Q: What are the two sequences?

A: The target, an acyl carrier protein: MEDTAQRCIAIIAKAKNIPADKITLDTSFEELNIDSLDKINISFEVEEAFDIAIPDDALGSLKTVGDVVRGVDQLVAAKTSGSAPATAS

The starting binder, a nanobody: QVQLVESGGGLVQAGGSLRLSCAASRRGATIKIMAWFRQAPGKEREFVAKIRWRSGSTTYGDSVKGRFTISRDKGKNTVYLQMDSLKPEDTAVYYCAAFVEYYEYGEPVHYLYWGQGTQVTVSS

Structure prediction before any mutation:
């Protein structure tokens, strides 16, 4: 099972053409020169990779790679733990 | 390559409505997400709304919640933005964006395409 951190790092590395081994959870988006358009692309890649929906207000608060990983973990956990609780799906 | 053809922009008085359309003009691309962004002069491009193509799940920017509605027609590869209760602050160039999937060497590859934008002007 590939963990969330490895998948998110791969996505970010590919988006900026940076070797994945140069990226850690503490790495900031500013250090990687990730601008607002890059964040849009990365967010869409993450949504498709994990089959989740990232709220708009979450994009503005993301400063580090770790912020992305934690946010994705929470959204995936909510989906996979059966937290579609009140929905009949 | 996907081309996005936007329509529906124009001049409208405050309180009025407009409906924007954006059609993806190439077949064979698998659309994953379509979205609307906007940019007013001297400001950064702002997220307006997005729709996940398969599920129909929608997300809105805080400034447009309750006034704007994004929808899609999967058969026409077209996304719509219904804009109601328009305010002068909504004046901007509105950009359609499409996040699509292709397969290259057996692997999925994604591209984000942008339309050229359509002007919406809301007068008081």
């Amino acid at each position: 099972m590939e963990d969330t951190a490895q998948r998110c790092i791969a996505i970010i590395a590919k988006a900026k053409n940076i070797p994945a081994d140069k990226i850690t959870l503490d790495t900031s988006f500013e250090e990687l020169n990730i601008d607002s358009l890059d964040k849009i692309n990365i967010s869409f890649e993450v949504e498709e990779a994990f089959d989740i929906a990232i709220p708009d207000d979450a994009l503005g608060s993301l400063k580090t790679v770790g912020d992305v990983v934690r946010g994705v973990d929470q959204l995936v956990a909510a989906k996979t733990s059966g937290s579609a609780p009140a929905t009949a799906s | 390559q996907v081309q996005l053809v936007e329509s529906g922009g124009g001049l409208v008085q405050a309180g009025g409505s407009l409906r924007l359309s954006c059609a993806a003009s190439r077949r064979g691309a698998t659309i994953k997400i379509m979205a609307w962004f906007r940019q007013a002069p001297g400001k950064e491009r702002e997220f307006v709304a997005k729709i996940r193509w398969r599920s129909g799940s929608t997300t809105y920017g805080d400034s447009v919640k309750g006034r704007f509605t994004i929808s899609r027609d999967k058969g026409k590869n077209t996304v719509y933005l219904q804009m109601d209760s328009l305010k002068p602050e909504d004046t901007a160039v509105y950009y359609c964006a499409a996040f699509v999937e292709y397969y290259e060497y057996g692997e999925p590859v994604h591209y984000l395409y942008w339309g050229q934008g359509t002007q919406v002007t809301v007068s008081s």

Q: Where is the site?

A: Mostly on target helices, where hydrophobic L37, I40 and F44 lie near acidic E45, E47 and E48, and along the loop from D51 to P55. All structures and outcomes here come from prediction, and no affinity is measured. Numbering runs sequentially along each chain, without an antibody scheme. Replacements are always in the binder, and each design is compared with the current lead, initially the starting sequence.

Q: In CDR2, R54 has no stable partner; in CDR3, F99 rests on target F44, E45 and E48. Is R54P+F99Y neutral for binding?

A: No, it is predicted to be detrimental. Y99 hydrogen-bonds to target E45 but leaves E48, P54 finds no partner, and binder R52 loses a hydrogen bond to the target backbone. Proline may distort CDR2.

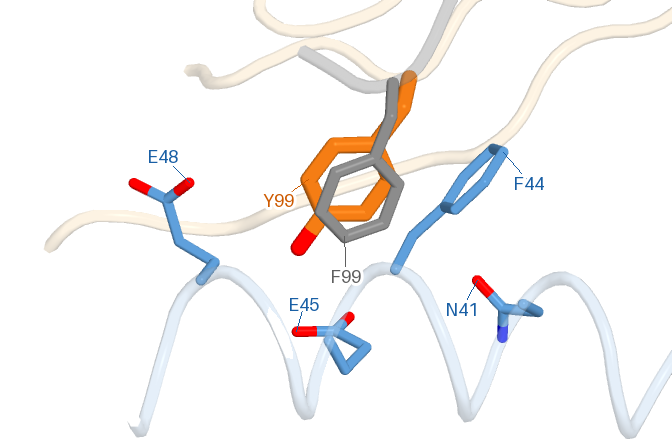
F99Y beside target F44, E45 and E48, with the old side chain gray, the new one orange and target residues blue. These views use one predicted model apiece and draw its polar contacts as dashes; the discussion ignores those that don't recur across predictions.

Q: R52 in CDR2 forms salt bridges with target E47, E48 and D51, plus backbone hydrogen bonds. L112 in CDR3 touches target N41 and F44. How does R52L+L112I alter the interaction?

A: The modelled interaction is diminished. I112 keeps the same partners, but L52 only grazes the target. Losing a positive charge among acids is the likelier cause.

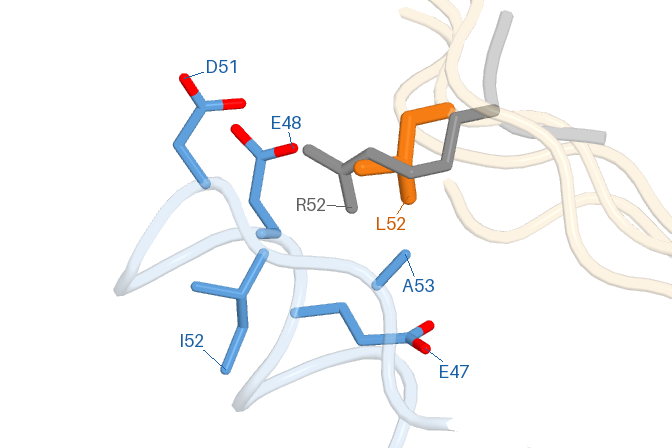
R52L near target E47, E48 and D51.

Q: T30 in CDR1 makes no lasting contact, and L112 meets target N41 and F44. Would T30I+L112F be an upgrade?

A: No, a predicted downgrade. I30 stays unengaged, F112 keeps only target F44, and binder W114 leaves target I40. New contacts with F44 elsewhere apparently fail to compensate.

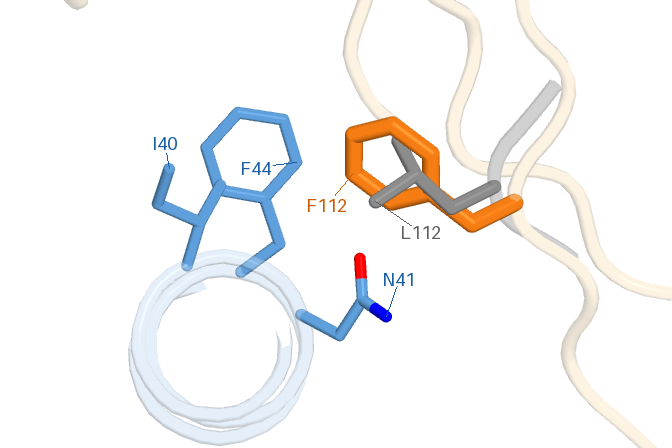
L112F beside target I40, N41 and F44.

Q: Would R54N+L112H, changing the unengaged R54 and the leucine against target N41 and F44, help or hurt?

A: Hurt, and greatly, by prediction. No reliable pose emerges, so contacts cannot explain it. Histidine may be too polar for that patch.

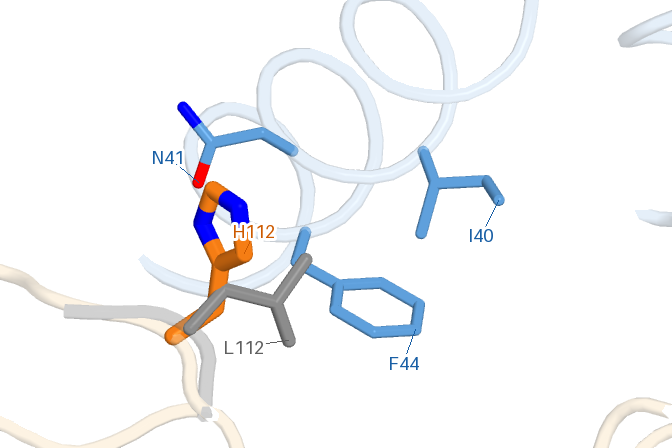
L112H overlaid on the earlier pose, near target I40, N41 and F44.

Q: H110 in CDR3 hydrogen-bonds to target E45, close to L112's contacts with N41 and F44. Is H110M+L112Y neutral?

A: No, it is computed to be highly detrimental, with the binder's placement uncertain. Methionine cannot replace that hydrogen bond, though tyrosine could also be responsible.

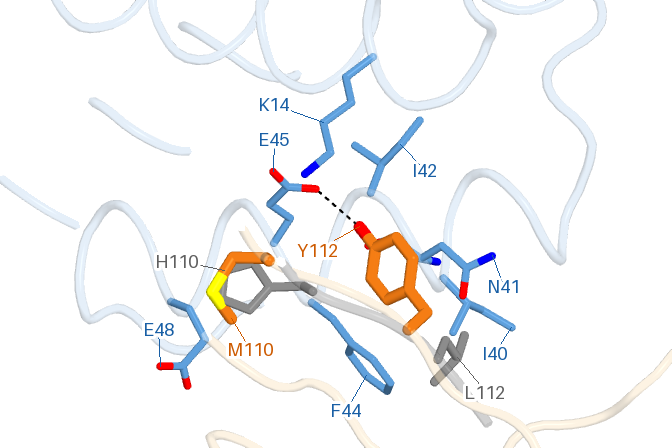
H110M+L112Y near target N41, F44 and E45.

Q: R52 engages target E47, E48 and D51, while F99 covers F44, E45 and E48. What does R52K+F99G do?

A: The predicted interaction is greatly diminished, without a trustworthy pose. Lysine keeps the charge but offers less hydrogen bonding, and glycine removes the ring; either could matter.

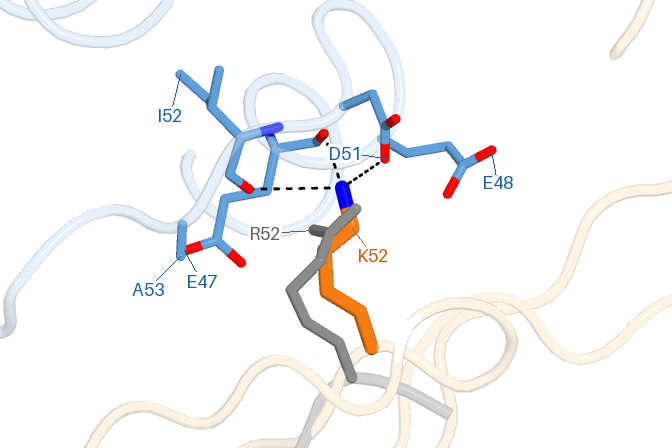
R52K near target E47, E48 and D51.

Q: I33 in CDR1 lies against target F44 and E47, and H110 bonds to E45. Is I33L+H110G an upgrade?

A: No, a large predicted downgrade, with no dependable pose. Glycine removes the partner for target E45 and may loosen CDR3, but leucine's share is unknown.

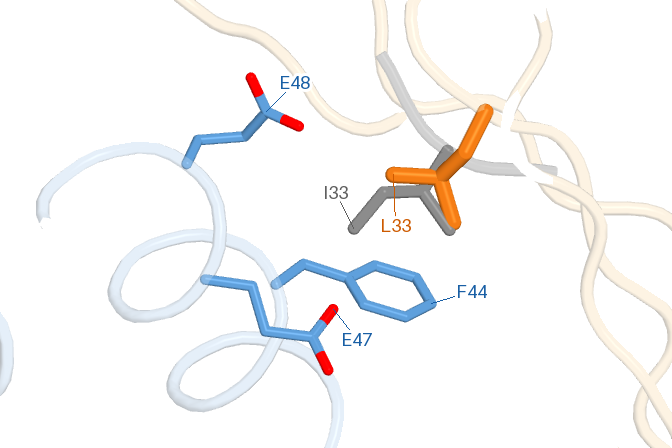
I33L beside target F44, E47 and E48.

Q: I33 and F99 both touch target F44. Would I33M+F99Q help or hurt?

A: Hurt badly, in the model, which finds no convincing arrangement. Trading an aromatic ring for a polar amide plausibly weakens packing around F44.

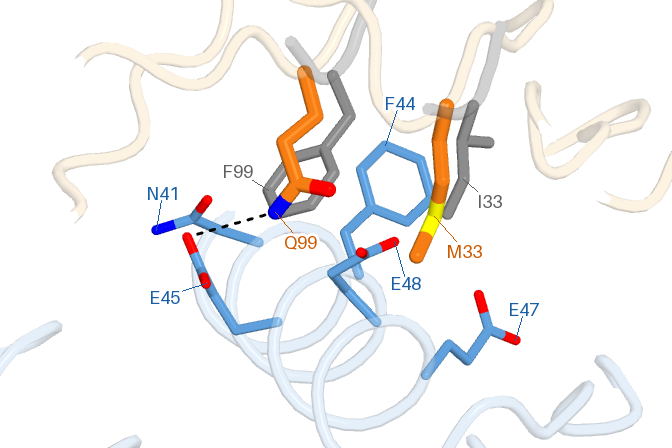
I33M+F99Q around target F44, E45, E47 and E48.

Q: R52 and F99 both contact the target's acidic residues. Is R52A+F99E neutral?

A: No, it is predicted to be severely detrimental, and the pose is unresolved. Removing a positive charge and adding a negative one probably suits this surface poorly.

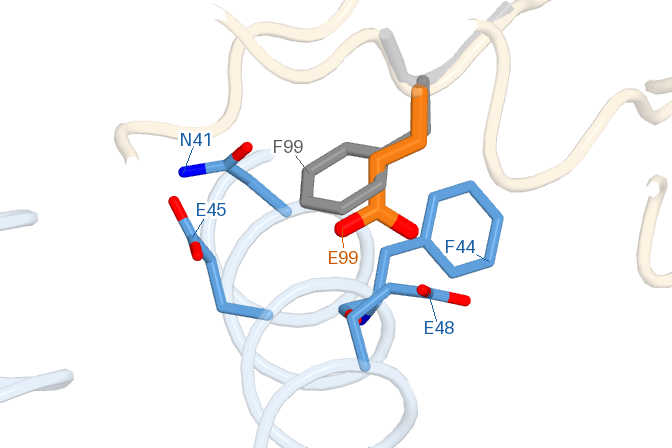
F99E overlaid on the earlier pose, near target F44, E45 and E48.

Q: I33 touches target F44 and E47; S55 in CDR2 has no regular contact. How does I33A+S55Y change things?

A: The computed interaction is diminished. A33 keeps only F44, Y55 stays unengaged, and binder R52 loses its salt bridge to target E48, which may contribute.

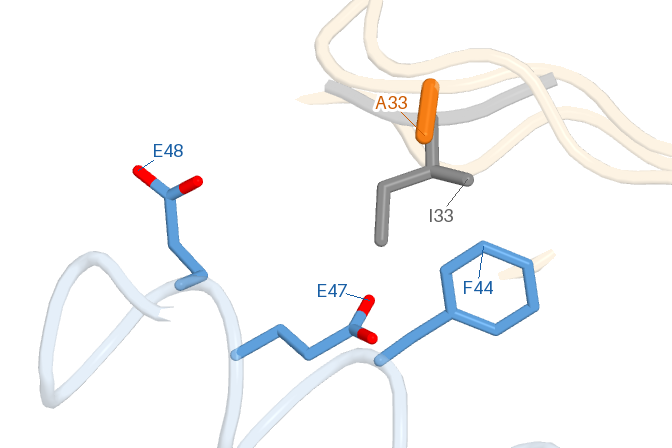
I33A beside target F44, E47 and E48.

Q: Suppose I33A+L112F goes in, changing two neighbours of target F44. An upgrade?

A: No, a predicted downgrade. A33 again loses target E47, while F112 touches I40 and F44 but leaves N41. Both designs with F112 lose N41, so that contact may matter.

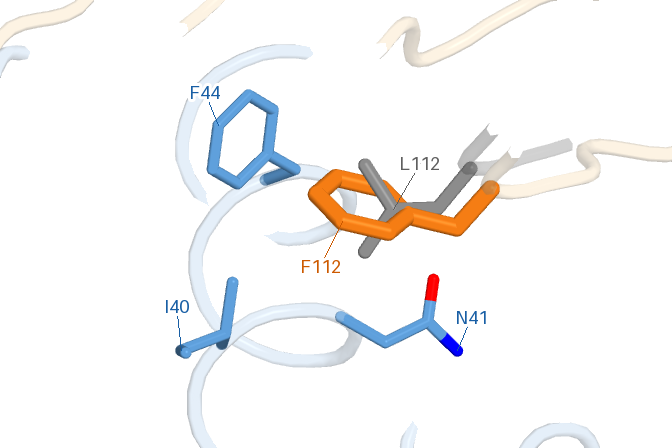
L112F against target I40, N41 and F44.

Q: I33 meets target F44 and E47, while T59 in CDR2 only brushes I54, P55 and D56. Would I33G+T59N help or hurt?

A: Help, by prediction, and this becomes the current lead. The pose shifts. G33 hardly reaches target F44, while N59 hydrogen-bonds to target D56 and the I54 backbone and touches L59. The binder's framework gains contacts with target S36, L37 and I40. Glycine may allow a repositioning that asparagine secures.

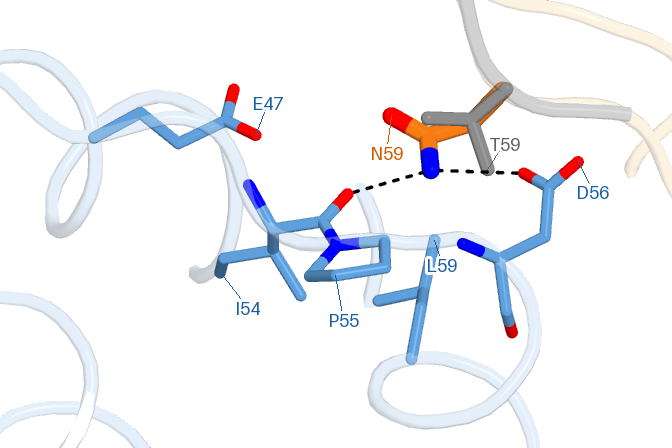
T59N near target I54, D56 and L59, with the old binder overlaid on the new pose.

Q: S55 is unengaged, and N59 bonds to target I54 and D56. Is S55T+N59T neutral?

A: No, it is modelled as detrimental. T55 finds no partner; T59 keeps the backbone bond but loses the bond to target D56. That suggests asparagine's longer reach is useful, although T55 also differs.

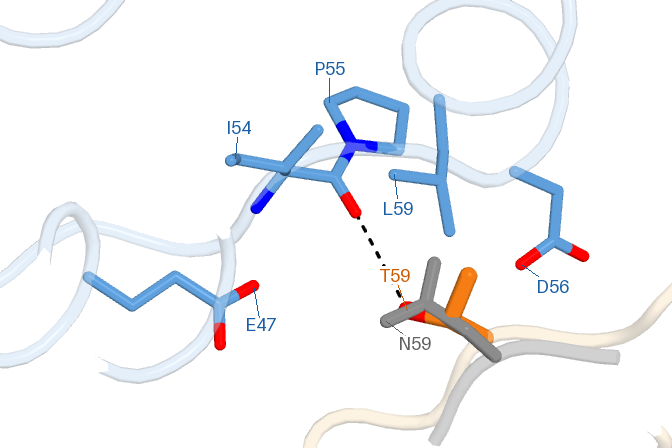
N59T near target I54, D56 and L59.

Q: K50 in CDR2 pairs with target E47 and lies along I40 and F44. L112 now touches target L37 and N41. What does K50Y+L112D do?

A: The predicted interaction is sharply diminished, leaving no credible pose. Tyrosine cannot form the salt bridge, and aspartate probably puts a charge against hydrophobic surface.

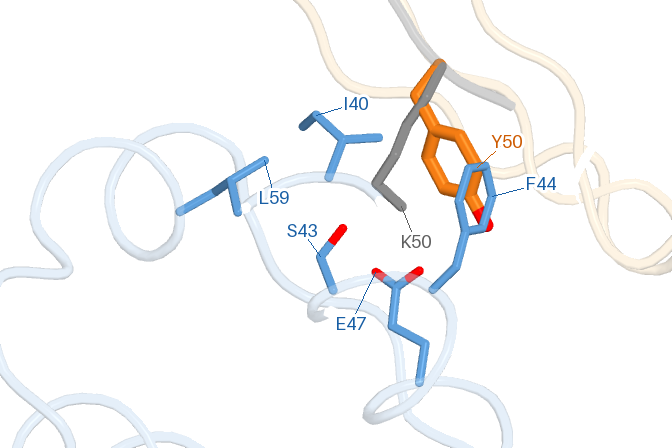
K50Y overlaid on the earlier pose, near target I40, F44 and E47.

Q: M34 in CDR1 skims target F44, and F99 rests on F44 and E45. Is M34D+F99M an upgrade?

A: No, a computed downgrade. The partners are unchanged, so contacts do not explain it. Position 34 usually faces a nanobody's core, where aspartate could be disruptive.

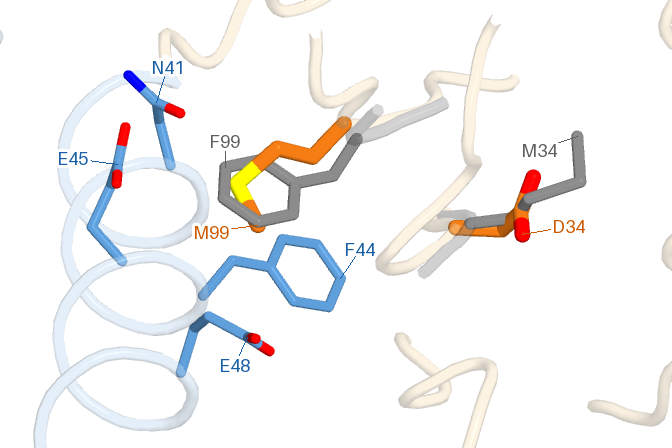
M34D+F99M near target F44 and E45.

Q: K32 in CDR1 forms a salt bridge with target E48, and S57 in CDR2 grazes target A53. Would K32R+S57T help or hurt?

A: Help, the prediction says, and both carry into the current lead. R32 and T57 keep the same partners, while binder F47 gains target L59 and binder K50 leaves I40. Arginine may pair better with glutamate, but the contacts give no clear reason.

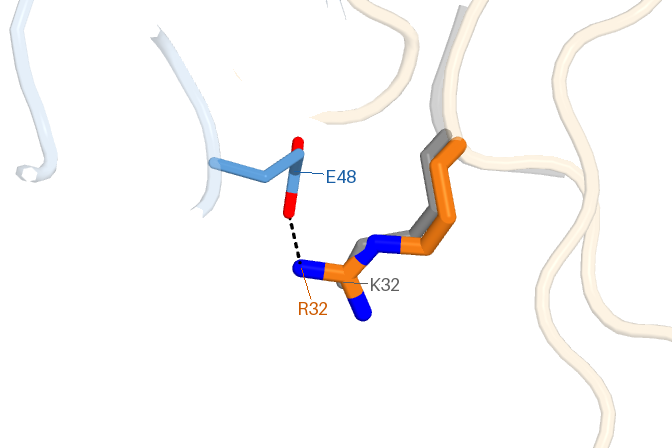
K32R beside target E48.

Q: N59 bonds to target I54 and D56; L112 touches target L37, I40 and N41. Is N59Q+L112P neutral?

A: No, it is predicted to be strongly detrimental, with no secure pose. Proline may bend CDR3, and glutamine may overshoot asparagine's partners.

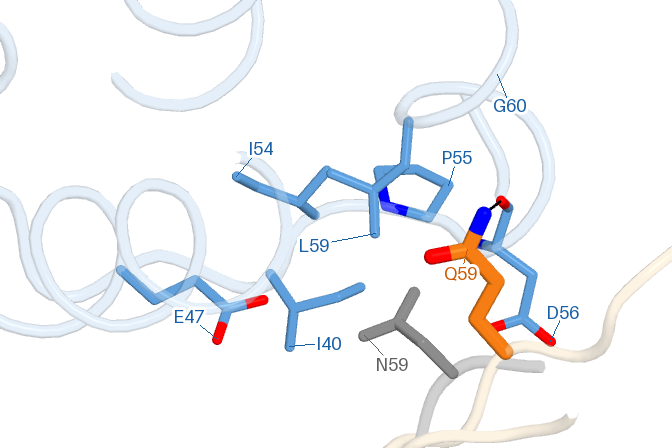
N59Q near target I54, D56 and L59.

Q: S55 remains unengaged, and L112 sits on target L37, I40 and N41. How does S55D+L112W alter the interaction?

A: The modelled interaction is enhanced, making this the current lead. W112 spans target I40, N41 and F44 and hydrogen-bonds to N41, probably benefiting from a broad ring that is also a donor. D55 only brushes target A53, but binder R54 gains a salt bridge to target E48, so either replacement may contribute. Binder N59 loses its bond to target D56, which suggests that bond is dispensable.

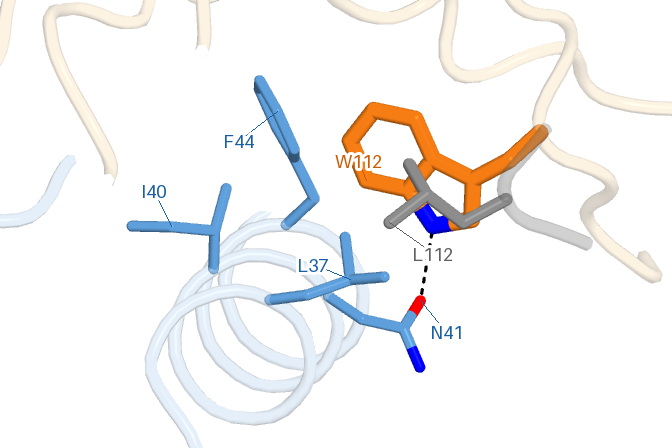
L112W beside target L37, I40, N41 and F44.

Q: Which design is best overall?

A: The one carrying K32R+I33G+S55D+S57T+T59N+L112W, predicted to be far better than the start, with a confidently modelled interface: QVQLVESGGGLVQAGGSLRLSCAASRRGATIRGMAWFRQAPGKEREFVAKIRWRDGTTNYGDSVKGRFTISRDKGKNTVYLQMDSLKPEDTAVYYCAAFVEYYEYGEPVHYWYWGQGTQVTVSS

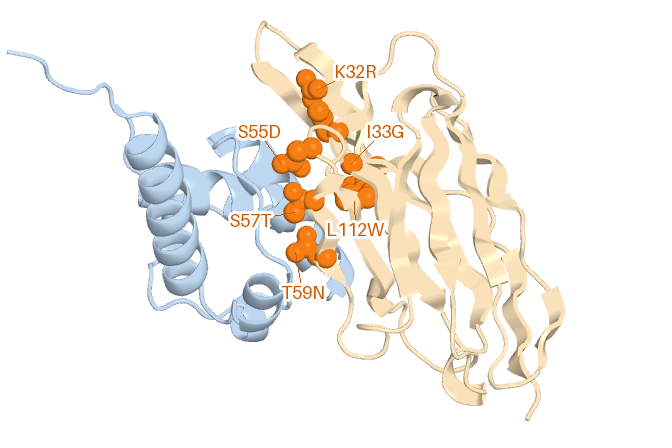
The final complex, with the target pale blue, the binder pale orange and side chains that differ from the start as orange spheres.

Q: What does this target want from a binder?

A: The predictions favor positive charges facing target E47, E48 and D51, supplied by binder R32, K50, R52 and R54. They favor aromatic cover over target L37, I40 and F44, from binder F37, F47, F99, W112 and W114. Hydrogen bonds complete the fit: binder H110 to target E45, W112 to N41, and N59 to the loop backbone. Glycine at binder 33 works alongside N59, though smaller size alone does not explain it, since both alanine designs fare worse.

The predictions discourage replacing binder K50, R52, F99 or H110, or putting aspartate, histidine or proline at 112. Even phenylalanine and tyrosine there appear only in poorer designs. Because replacements always come in pairs, each single-position preference remains an inference.